# Side-chain replacements in an antibody Fv against an Rrf2 family regulator

Target, an Rrf2 family transcriptional regulator from Planctomycetota: MAIIKRETDYAVRALRKLAGADDFVSVSVLAEGEDVPAIFLRKIMQRLNRAGMVQSRQGPFGGYRLNVAPEDITLLDVVETVQGPLVMNECFVEPEVCRRTEFCPVRVRLAELQVELNARLAEVTLGEVFSAEPAGEGAAR

Starting Fv: VH: EVKLEESGGGLVQPGGSMKLSCVASGFSSDASYINWVRQSPEKGLEWVAEIQSFDDLSVTYYAESVKGRFTISSDKSKRSVYLQMNNLRAEDTGIYFCSLRLFLIYYWGQGTLVTVSS VL: QAVVTQESALTTSPGETVTLTCRSSTGAVTDGRRRNWVQEKPDHLFTGLIGGTSNRNPGVPARFSGSLIGDKAALTITGAQTDDEAIYFCALSTASRRVFGGGTKLTVL

Predicted complex (target, then binder):
Amino acid sequence: MAIIKRETDYAVRALRKLAGADDFVSVSVLAEGEDVPAIFLRKIMQRLNRAGMVQSRQGPFGGYRLNVAPEDITLLDVVETVQGPLVMNECFVEPEVCRRTEFCPVRVRLAELQVELNARLAEVTLGEVFSAEPAGEGAAR
Amino acid sequence: EVKLEESGGGLVQPGGSMKLSCVASGFSSDASYINWVRQSPEKGLEWVAEIQSFDDLSVTYYAESVKGRFTISSDKSKRSVYLQMNNLRAEDTGIYFCSLRLFLIYYWGQGTLVTVSS
Amino acid sequence: QAVVTQESALTTSPGETVTLTCRSSTGAVTDGRRRNWVQEKPDHLFTGLIGGTSNRNPGVPARFSGSLIGDKAALTITGAQTDDEAIYFCALSTASRRVFGGGTKLTVL
């Protein structure tokens, strides 16, 4: 089970394409060369728009454009916007599933780890990610 | 429209306890960050605590000066964030504001006065 | 995080451009740290102005702009107005801490 979902990875890749563009980019263009259906990516872009990371424009020359600089967006911002709060244990989301949520020693330790994970994700900006050699392409700089 | 309404301030003796409330409405994002910030003549603006969402499972952070004495919590059904303040000291005196961050947009309430005095 | 430093006071005149700065004692404000600017007017009326580097809150006039100057955050008021007389706070945030500056009292004469 991945803590960072595919939706978040698709969002970061779409945001990278927007950072390199001069104008609004359609969802179909954003989906080119990706293994994601355009309709799925459209839902992701709508979430990013509601959060204020991108702006949208309707019409034949419409699509999406960055609303803020990549240096002002963290990985944690994207995670929470696209997949919701990052959680390590089912008890964090649905207390009725775990009947000991108030006094569970395991939950206390996992909550401490959750804080650290969020902190590390919040330290990485998309400006840093987009300035570095792209991960996963396998090429030297 | 975003609205933040603080309440629960007043006069309390040193060593006492008090609970502040902030009713926060007009937004729907689970990626909301609600903070308590206090203002005093001696120290200016001082951040106190933060909670990431309205769940009891939310990530919370505290200023060093209040760790172990203050607890931030939330109740999603009431759209409320709370600050439980225990073992209060004179230096905790100030106007306490509820502040909301939605990504890069920041909102502030009008504040509630807390006075810790004999 | 150590200290966030701002000018204690600045004076300007209507129509002039004034820039307020914000620095951290422990490094550049750009080191992955989130920034924001807030205005305080009488009776403790706080209004968010700028989030991040340059993102204006809804309703904030365009004469307010945010930027980076070297290792400092900057708030520029282009064409200051008499009702811009206020105290301006810079806040710098890490994942676990939020630190406010002492505030800059801006006087518009």
């Amino acid at each position: 089970m991945a803590i960072i979902k595919r939706e978040t990875d698709y969002a970061v890749r779409a945001l990278r394409k927007l950072a390199g563009a001069d104008d609004f980019v359609s969802v179909s263009v954003l989906a080119e060369g990706e293994d994601v259906p355009a309709i799925f990516l459209r839902k992701i872009m709508q979430r990013l728009n509601r959060a204020g990371m991108v702006q949208s424009r309707q019409g034949p020359f419409g699509g999406y454009r960055l609303n803020v600089a990549p240096e002002d967006i963290t990985l944690l911002d994207v995670v929470e916007t696209v997949q919701g709060p990052l959680v390590m244990n089912e008890c964090f989301v649905e207390p009725e599933v775990c009947r000991r949520t108030e006094f569970c020693p395991v939950r206390v330790r996992l909550a401490e780890l959750q804080v650290e994970l969020n902190a590390r994700l919040a330290e990485v900006t998309l400006g840093e990610v987009f300035s570095a050699e792209p991960a996963g392409e396998g090429a030297a700089r | 429209e975003v609205k933040l309404e603080e309440s629960g301030g007043g006069l309390v003796q040193p060593g006492g306890s008090m609970k502040l409330s902030c009713v926060a409405s007009g937004f729907s994002s689970d990626a909301s960050y609600i903070n308590w910030v206090r203002q005093s003549p001696e120290k200016g603006l001082e951040w106190v605590a933060e909670i990431q969402s309205f769940d009891d499972l939310s990530v919370t952070y505290y200023a060093e000066s209040v760790k172990g004495r203050f607890t931030i919590s939330s109740d999603k059904s009431k759209r409320s964030v709370y600050l439980q303040m225990n073992n209060l000291r004179a230096e905790d005196t100030g106007i306490y504001f509820c502040s909301l961050r939605l990504f890069l947009i920041y909102y502030w309430g009008q504040g509630t006065l807390v006075t810790v005095s004999s | 995080q150590a200290v966030v430093t701002q000018e204690s006071a600045l004076t300007t005149s209507p129509g002039e451009t004034v820039t307020l700065t914000c620095r951290s004692s422990t490094g550049a404000v750009t080191d992955g740290r989130r920034r924001n600017w807030v205005q305080e007017k009488p009776d403790h009326l706080f209004t968010g102005l700028i989030g991040g580097t340059s993102n204006r809150n809804p309703g904030v006039p365009a004469r307010f702009s945010g930027s980076l100057i070297g290792d400092k955050a900057a708030l520029t008021i282009t064409g200051a107005q008499t009702d811009d007389e206020a105290i301006y706070f810079c806040a710098l945030s890490t994942a676990s801490r939020r630190v406010f500056g002492g505030g800059t009292k801006l006087t518009v004469l």

The site is largely helical, with acidic Asp72, Asp77 and Glu80 beside a nonpolar patch around Gly52, Met53 and Val68. Binder residues are labelled heavy or light, all others belong to the target, and numbering is sequential along each chain. Every structure and every effect on binding comes from computation rather than experiment.

## Trial 1: arginine in place of heavy Leu104

Heavy Leu104, in CDR-H3, rests against Val68. When arginine is introduced into the starting design, predicted binding is greatly weakened. No reliable pose emerges, possibly because a long, charged side chain suits this nonpolar contact poorly.

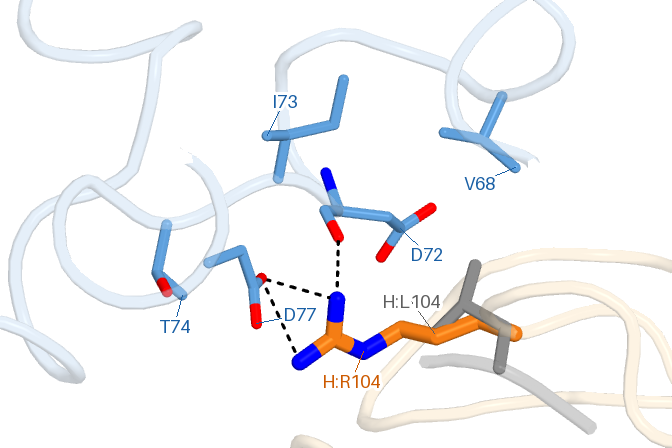
Arginine (orange) in place of heavy Leu104 (gray), with target Val68, Asp72 and Asp77 (blue). In every panel, a dashed line is a polar contact in that particular model; the text follows the consensus of the predictions, so the two can differ.

## Trial 2: methionine in place of heavy Leu57

Heavy Leu57, in CDR-H2, lies against Cys91, Phe92 and Val93. The computed verdict on methionine is that it destabilizes binding. It only grazes Phe92, suggesting that branched leucine fits this surface better.

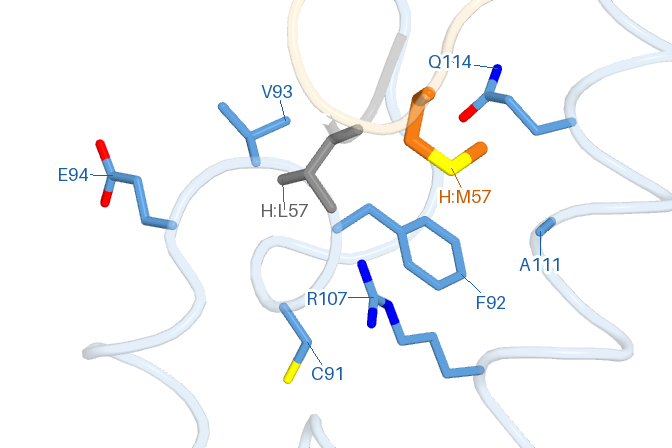
Methionine in place of heavy Leu57, with target Cys91, Phe92 and Val93.

## Trial 3: glutamine in place of heavy Arg101

Heavy Arg101, in CDR-H3, makes marginal contact with Asp77. The replacement is classed as reducing predicted affinity. Glutamine finds no lasting partner, the pose shifts, and heavy Leu57 leaves Phe92. A positive charge near Asp77 may help orient the loop.

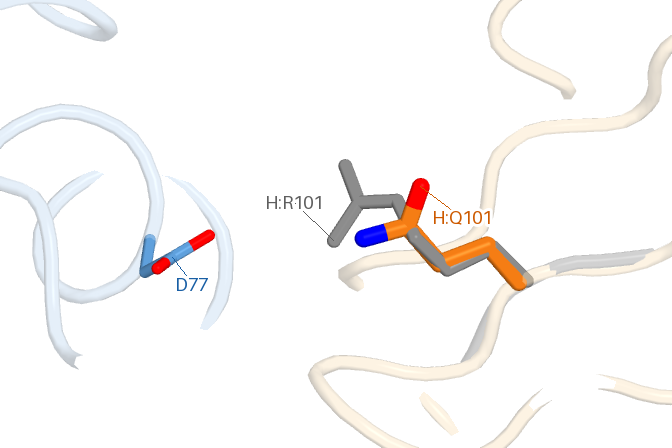
Glutamine in place of heavy Arg101, with target Asp77.

## Trial 4: leucine in place of heavy Arg101, methionine in place of heavy Leu104, serine in place of light Asn55

Heavy Arg101 grazes Asp77, while heavy Leu104 and light Asn55 (CDR-L2) both meet Val68. Against the target, these replacements make for a much worse predicted binder.

Leucine has no stable contact, methionine meets Val68 and Asp72, and serine skims Asn67 and Val68. The shifted pose pairs heavy Asp30 with Arg47 and brings heavy Phe54 onto Gln83 and Gly84. It loses the salt bridge from light Arg35 to Asp72 and packing at Phe92 and Val115, which may outweigh those gains.

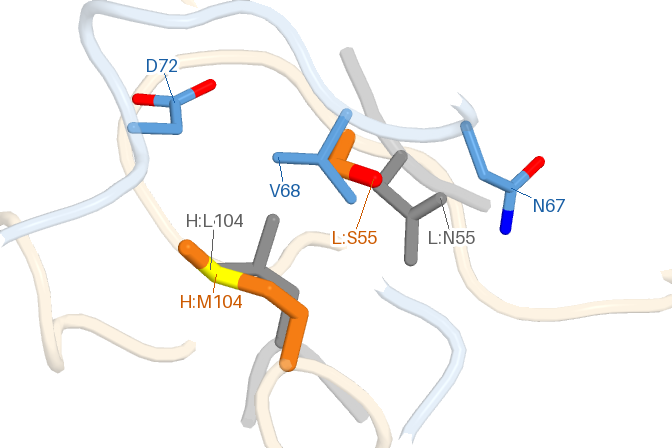
Methionine in place of heavy Leu104 and serine in place of light Asn55, with target Asn67, Val68 and Asp72.

## Trial 5: tyrosine in place of light Gly52

Light Gly52, in CDR-L2, lies just within reach of Asp72. With tyrosine introduced, modelled binding is greatly weakened. The complex has no dependable pose, perhaps because there is no room for a ring.

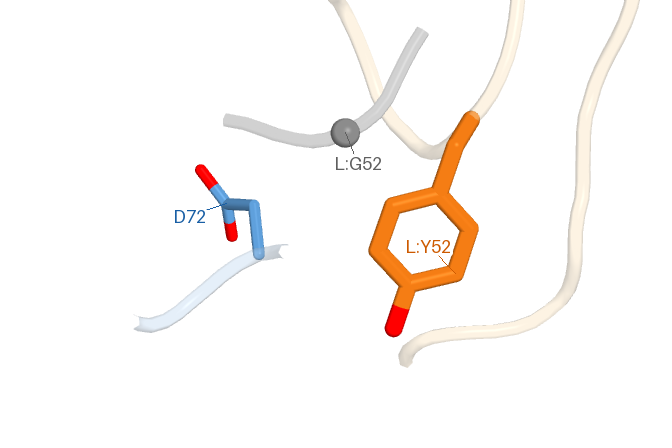
Tyrosine in place of light Gly52, with target Asp72.

## Trial 6: glutamate in place of heavy Asp30, glycine in place of heavy Gln52, proline in place of light Gly32

Heavy Asp30 (CDR-H1) has no consistent partner, heavy Gln52 (CDR-H2) hydrogen-bonds to Glu80 and Asn118, and light Gly32 (CDR-L1) brushes Ala122 and Thr125. The combination is predicted to destabilize binding.

Glutamate forms a salt bridge with Arg50, proline skims Glu123 and Thr125, and glycine gives up the hydrogen bonds. That loss is a plausible cause, although it is not tested alone.

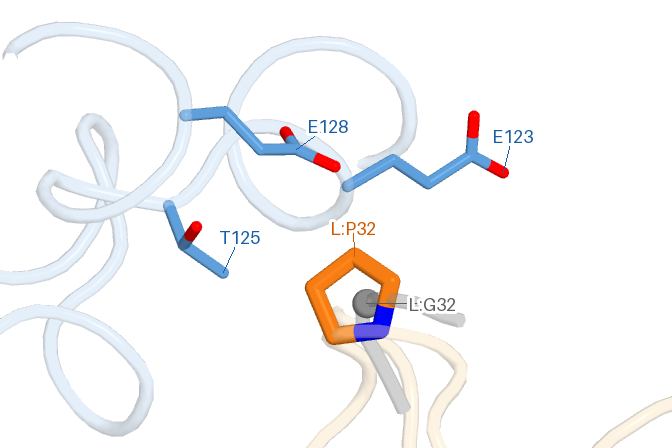
Proline in place of light Gly32, with target Glu123 and Thr125.

## Trial 7: alanine in place of heavy Ser58, isoleucine in place of heavy Leu102, glutamine in place of light Arg34

Heavy Ser58 (CDR-H2) and heavy Leu102 (CDR-H3) lack stable contacts, while light Arg34 (CDR-L1) forms a salt bridge with Asp77. The variant is classed as enhancing predicted affinity and succeeds the starting Fv as the best design so far.

Alanine brushes Phe92 and Val93, isoleucine meets Ala51, and glutamine only grazes Asp77. In a shifted pose, heavy Asp30 pairs with Arg50, and heavy Phe54 settles against Arg47 and Val82. These gains appear to outweigh the lost light-chain salt bridges to Asp72 and Asp77 and lost packing at Phe92 and Val115. No single replacement can be credited.

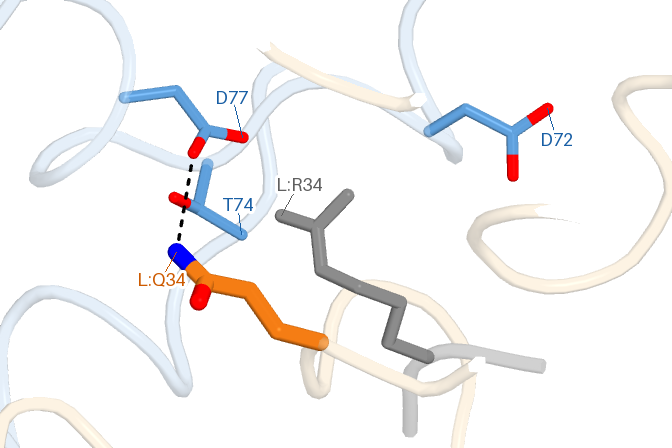
Glutamine in place of light Arg34, with target Asp72, Thr74 and Asp77.

## Trial 8: tryptophan in place of heavy Ser28, tyrosine in place of heavy Ile102, threonine in place of light Arg33

Heavy Ser28 (CDR-H1) contacts Arg50, heavy Ile102 contacts Ala51, and light Arg33 (CDR-L1) skims Ala122. Together the replacements make for a much worse predicted binder than the best design so far.

Tyrosine keeps Ala51, but tryptophan and threonine hold no contact. The pose moves, breaking the salt bridge from heavy Asp30 to Arg50 and drawing heavy Phe54 off Arg47 and Val82. The added bulk may be responsible, and new contacts elsewhere apparently do not compensate.

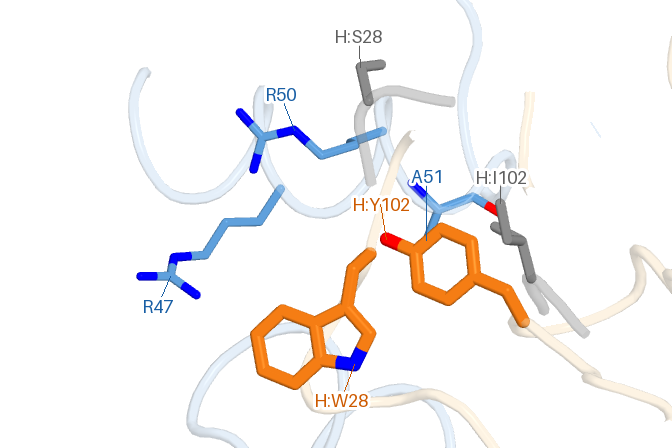
Tyrosine in place of heavy Ile102 and tryptophan in place of heavy Ser28, with target Arg47, Arg50 and Ala51.

## Trial 9: methionine in place of heavy Phe103

Heavy Phe103, in CDR-H3, covers Gly52, Met53, Val68, Ile73 and Asp77. When methionine is introduced, predicted binding is greatly weakened. It reaches Ala51, Met53 and Asp77, while heavy Phe54 loses Arg47, Val82 and Gln83. A flexible chain probably cannot fill the patch as a flat ring does.

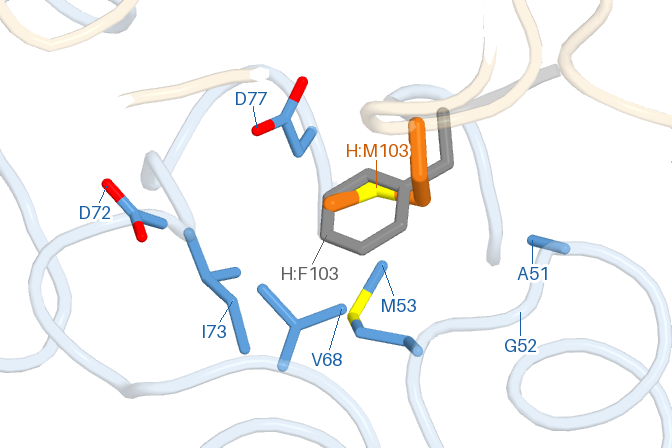
Methionine in place of heavy Phe103, with target Gly52, Met53, Val68 and Asp77.

## Trial 10: leucine in place of light Ala95

Light Ala95, in CDR-L3, sits against Asn118. The computed verdict on leucine is strong destabilization of binding. It meets Ala119 instead, and heavy Phe54 loses Arg47, Val82 and Gln83. Extra bulk against this helix may disturb packing across the interface.

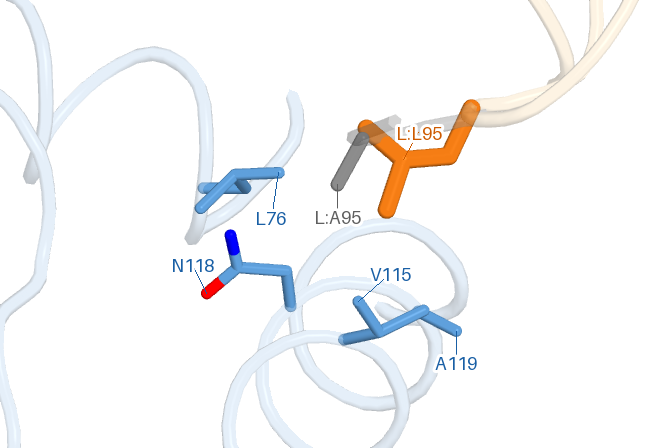
Leucine in place of light Ala95, with target Asn118 and Ala119.

## Trial 11: threonine in place of light Asp31

Light Asp31, in CDR-L1, faintly contacts Glu71 and Thr125. The replacement is classed as enhancing predicted affinity and is carried forward. Threonine nestles against Asp72 and Thr125, and heavy Phe103 gains Ala51. Removing a negative charge beside Glu71 and Asp72 probably relieves repulsion.

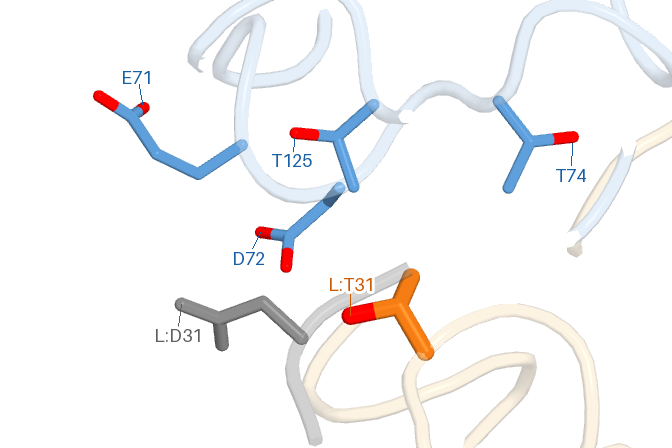
Threonine in place of light Asp31, with target Glu71, Asp72 and Thr125.

## Trial 12: histidine in place of heavy Phe103

Heavy Phe103 now covers Ala51, Gly52, Met53, Val68 and Asp77. Against the target, histidine makes for a much worse predicted binder. No trustworthy pose results. Taken with methionine, this suggests that the patch needs a side chain that is both broad and nonpolar.

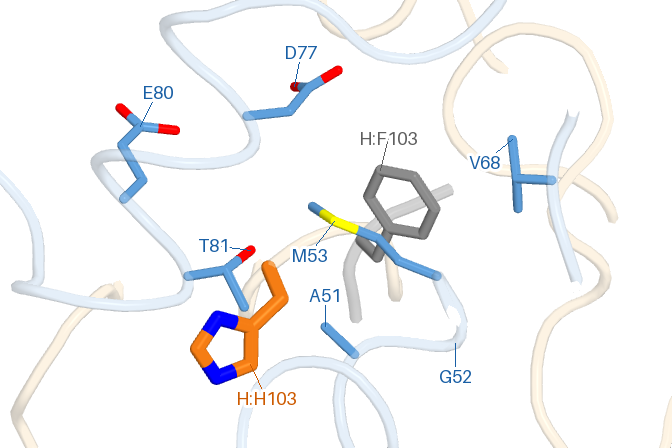
Histidine in place of heavy Phe103, with target Ala51, Met53, Val68 and Asp77.

## Trial 13: valine in place of heavy Gln52, isoleucine in place of heavy Leu57 and of light Val29

Heavy Gln52 hydrogen-bonds to Glu80 and touches Pro85, while heavy Leu57 and light Val29 (CDR-L1) have no lasting contact. When the replacements are introduced, predicted binding is essentially unchanged, and they are not kept.

Both new heavy-chain residues meet Pro85, while light Ile29 stays unengaged. Framework residue heavy Tyr61 gains Val115 and a hydrogen bond to Asn118. These gains may offset losing the Glu80 hydrogen bond and the salt bridges to Arg47.

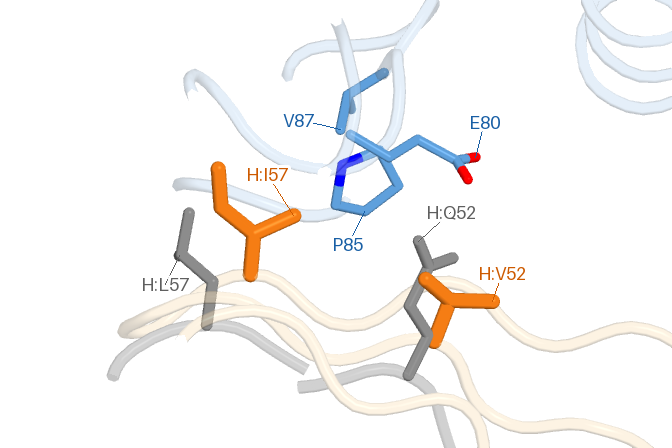
Isoleucine in place of heavy Leu57 and valine in place of heavy Gln52, with target Glu80, Pro85 and Val87.

## Trial 14: phenylalanine in place of heavy Tyr33, leucine in place of heavy Phe54, serine in place of light Gly32

Heavy Tyr33 (CDR-H1) hydrogen-bonds to Glu80, heavy Phe54 (CDR-H2) spans Arg47 and Val82 through Pro85, and light Gly32 brushes Thr74 and Ala122. The verdict is a predicted destabilization of binding.

Phenylalanine still touches Glu80 but lacks the bonding hydroxyl, leucine misses Val82 and Pro85, and serine meets Glu123. Heavy Asp30 also loses its salt bridge to Arg47. Any of these changes could contribute.

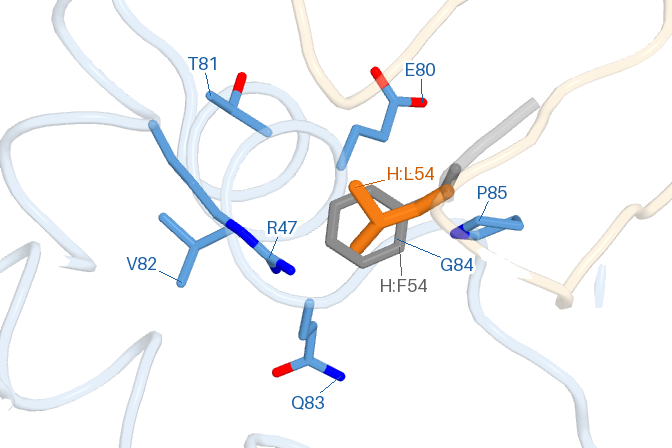
Leucine in place of heavy Phe54, with target Arg47, Val82, Gln83 and Pro85.

## Trial 15: glycine in place of heavy Ala31

Heavy Ala31, in CDR-H1, grazes Glu80 and Thr81. The replacement is classed as sharply reducing predicted affinity. Glycine keeps both faint contacts, so these do not explain the result. A more flexible backbone may underlie the accompanying shift in pose, which adds CDR-L2 contacts but takes heavy Phe54 off Arg47, Val82 and Gln83.

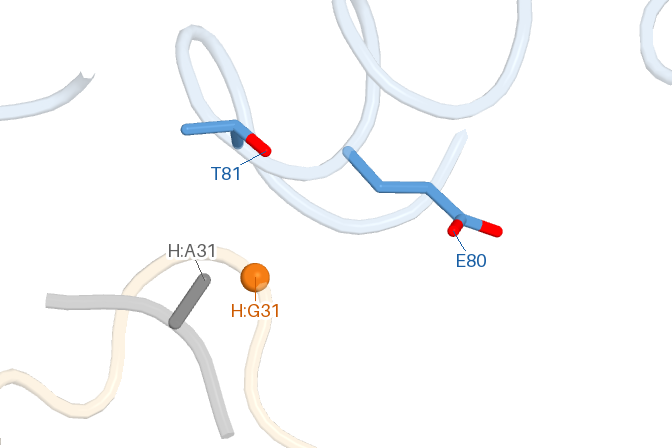
Glycine in place of heavy Ala31, with target Glu80 and Thr81.

## The final design

The overall best design comes from trial 11 and carries heavy Ala58, heavy Ile102, light Thr31 and light Gln34. Its interface is modelled with confidence, and its predicted binding is far better than that of the starting Fv.

Final Fv: VH: EVKLEESGGGLVQPGGSMKLSCVASGFSSDASYINWVRQSPEKGLEWVAEIQSFDDLAVTYYAESVKGRFTISSDKSKRSVYLQMNNLRAEDTGIYFCSLRIFLIYYWGQGTLVTVSS VL: QAVVTQESALTTSPGETVTLTCRSSTGAVTTGRQRNWVQEKPDHLFTGLIGGTSNRNPGVPARFSGSLIGDKAALTITGAQTDDEAIYFCALSTASRRVFGGGTKLTVL

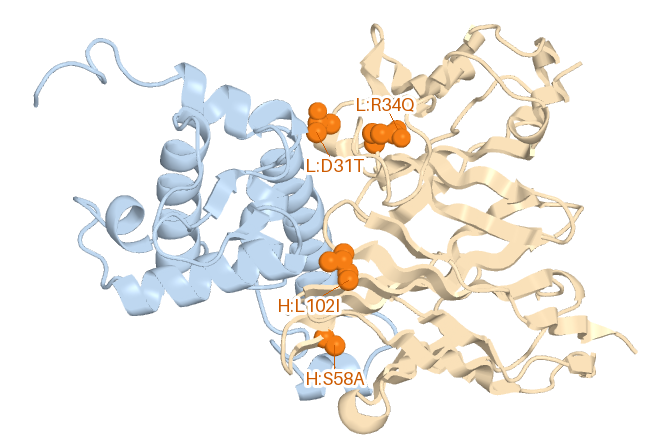
The final complex, with the target pale blue, the binder pale orange and side chains that differ from the start as orange spheres.

## What the target wants from a binder

The predictions favor a nonpolar CDR-H3 tip, with heavy Phe103 across the patch around Met53, heavy Ile102 on Ala51 and heavy Leu104 on Val68. Heavy Phe54 appears to be a second aromatic anchor, since several large setbacks coincide with its leaving Arg47 and Val82.

Around these anchors, the predictions favor complementary polar groups. Heavy Asp30 pairs with Arg47 and Arg50, heavy Asp55 with Arg47, and heavy Arg101 with Asp77. Heavy Tyr33 and heavy Gln52 hydrogen-bond to Glu80, although loss of the latter bond seems tolerable alongside other changes. Neutral light Thr31 and light Ser54 meet Asp72.

The predictions argue against methionine or histidine at heavy 103, arginine at heavy 104, a neutral residue at heavy 101, glycine at heavy 31, added bulk at light 52 or light 95, and a negative charge at light 31 beside the target's Glu71 and Asp72.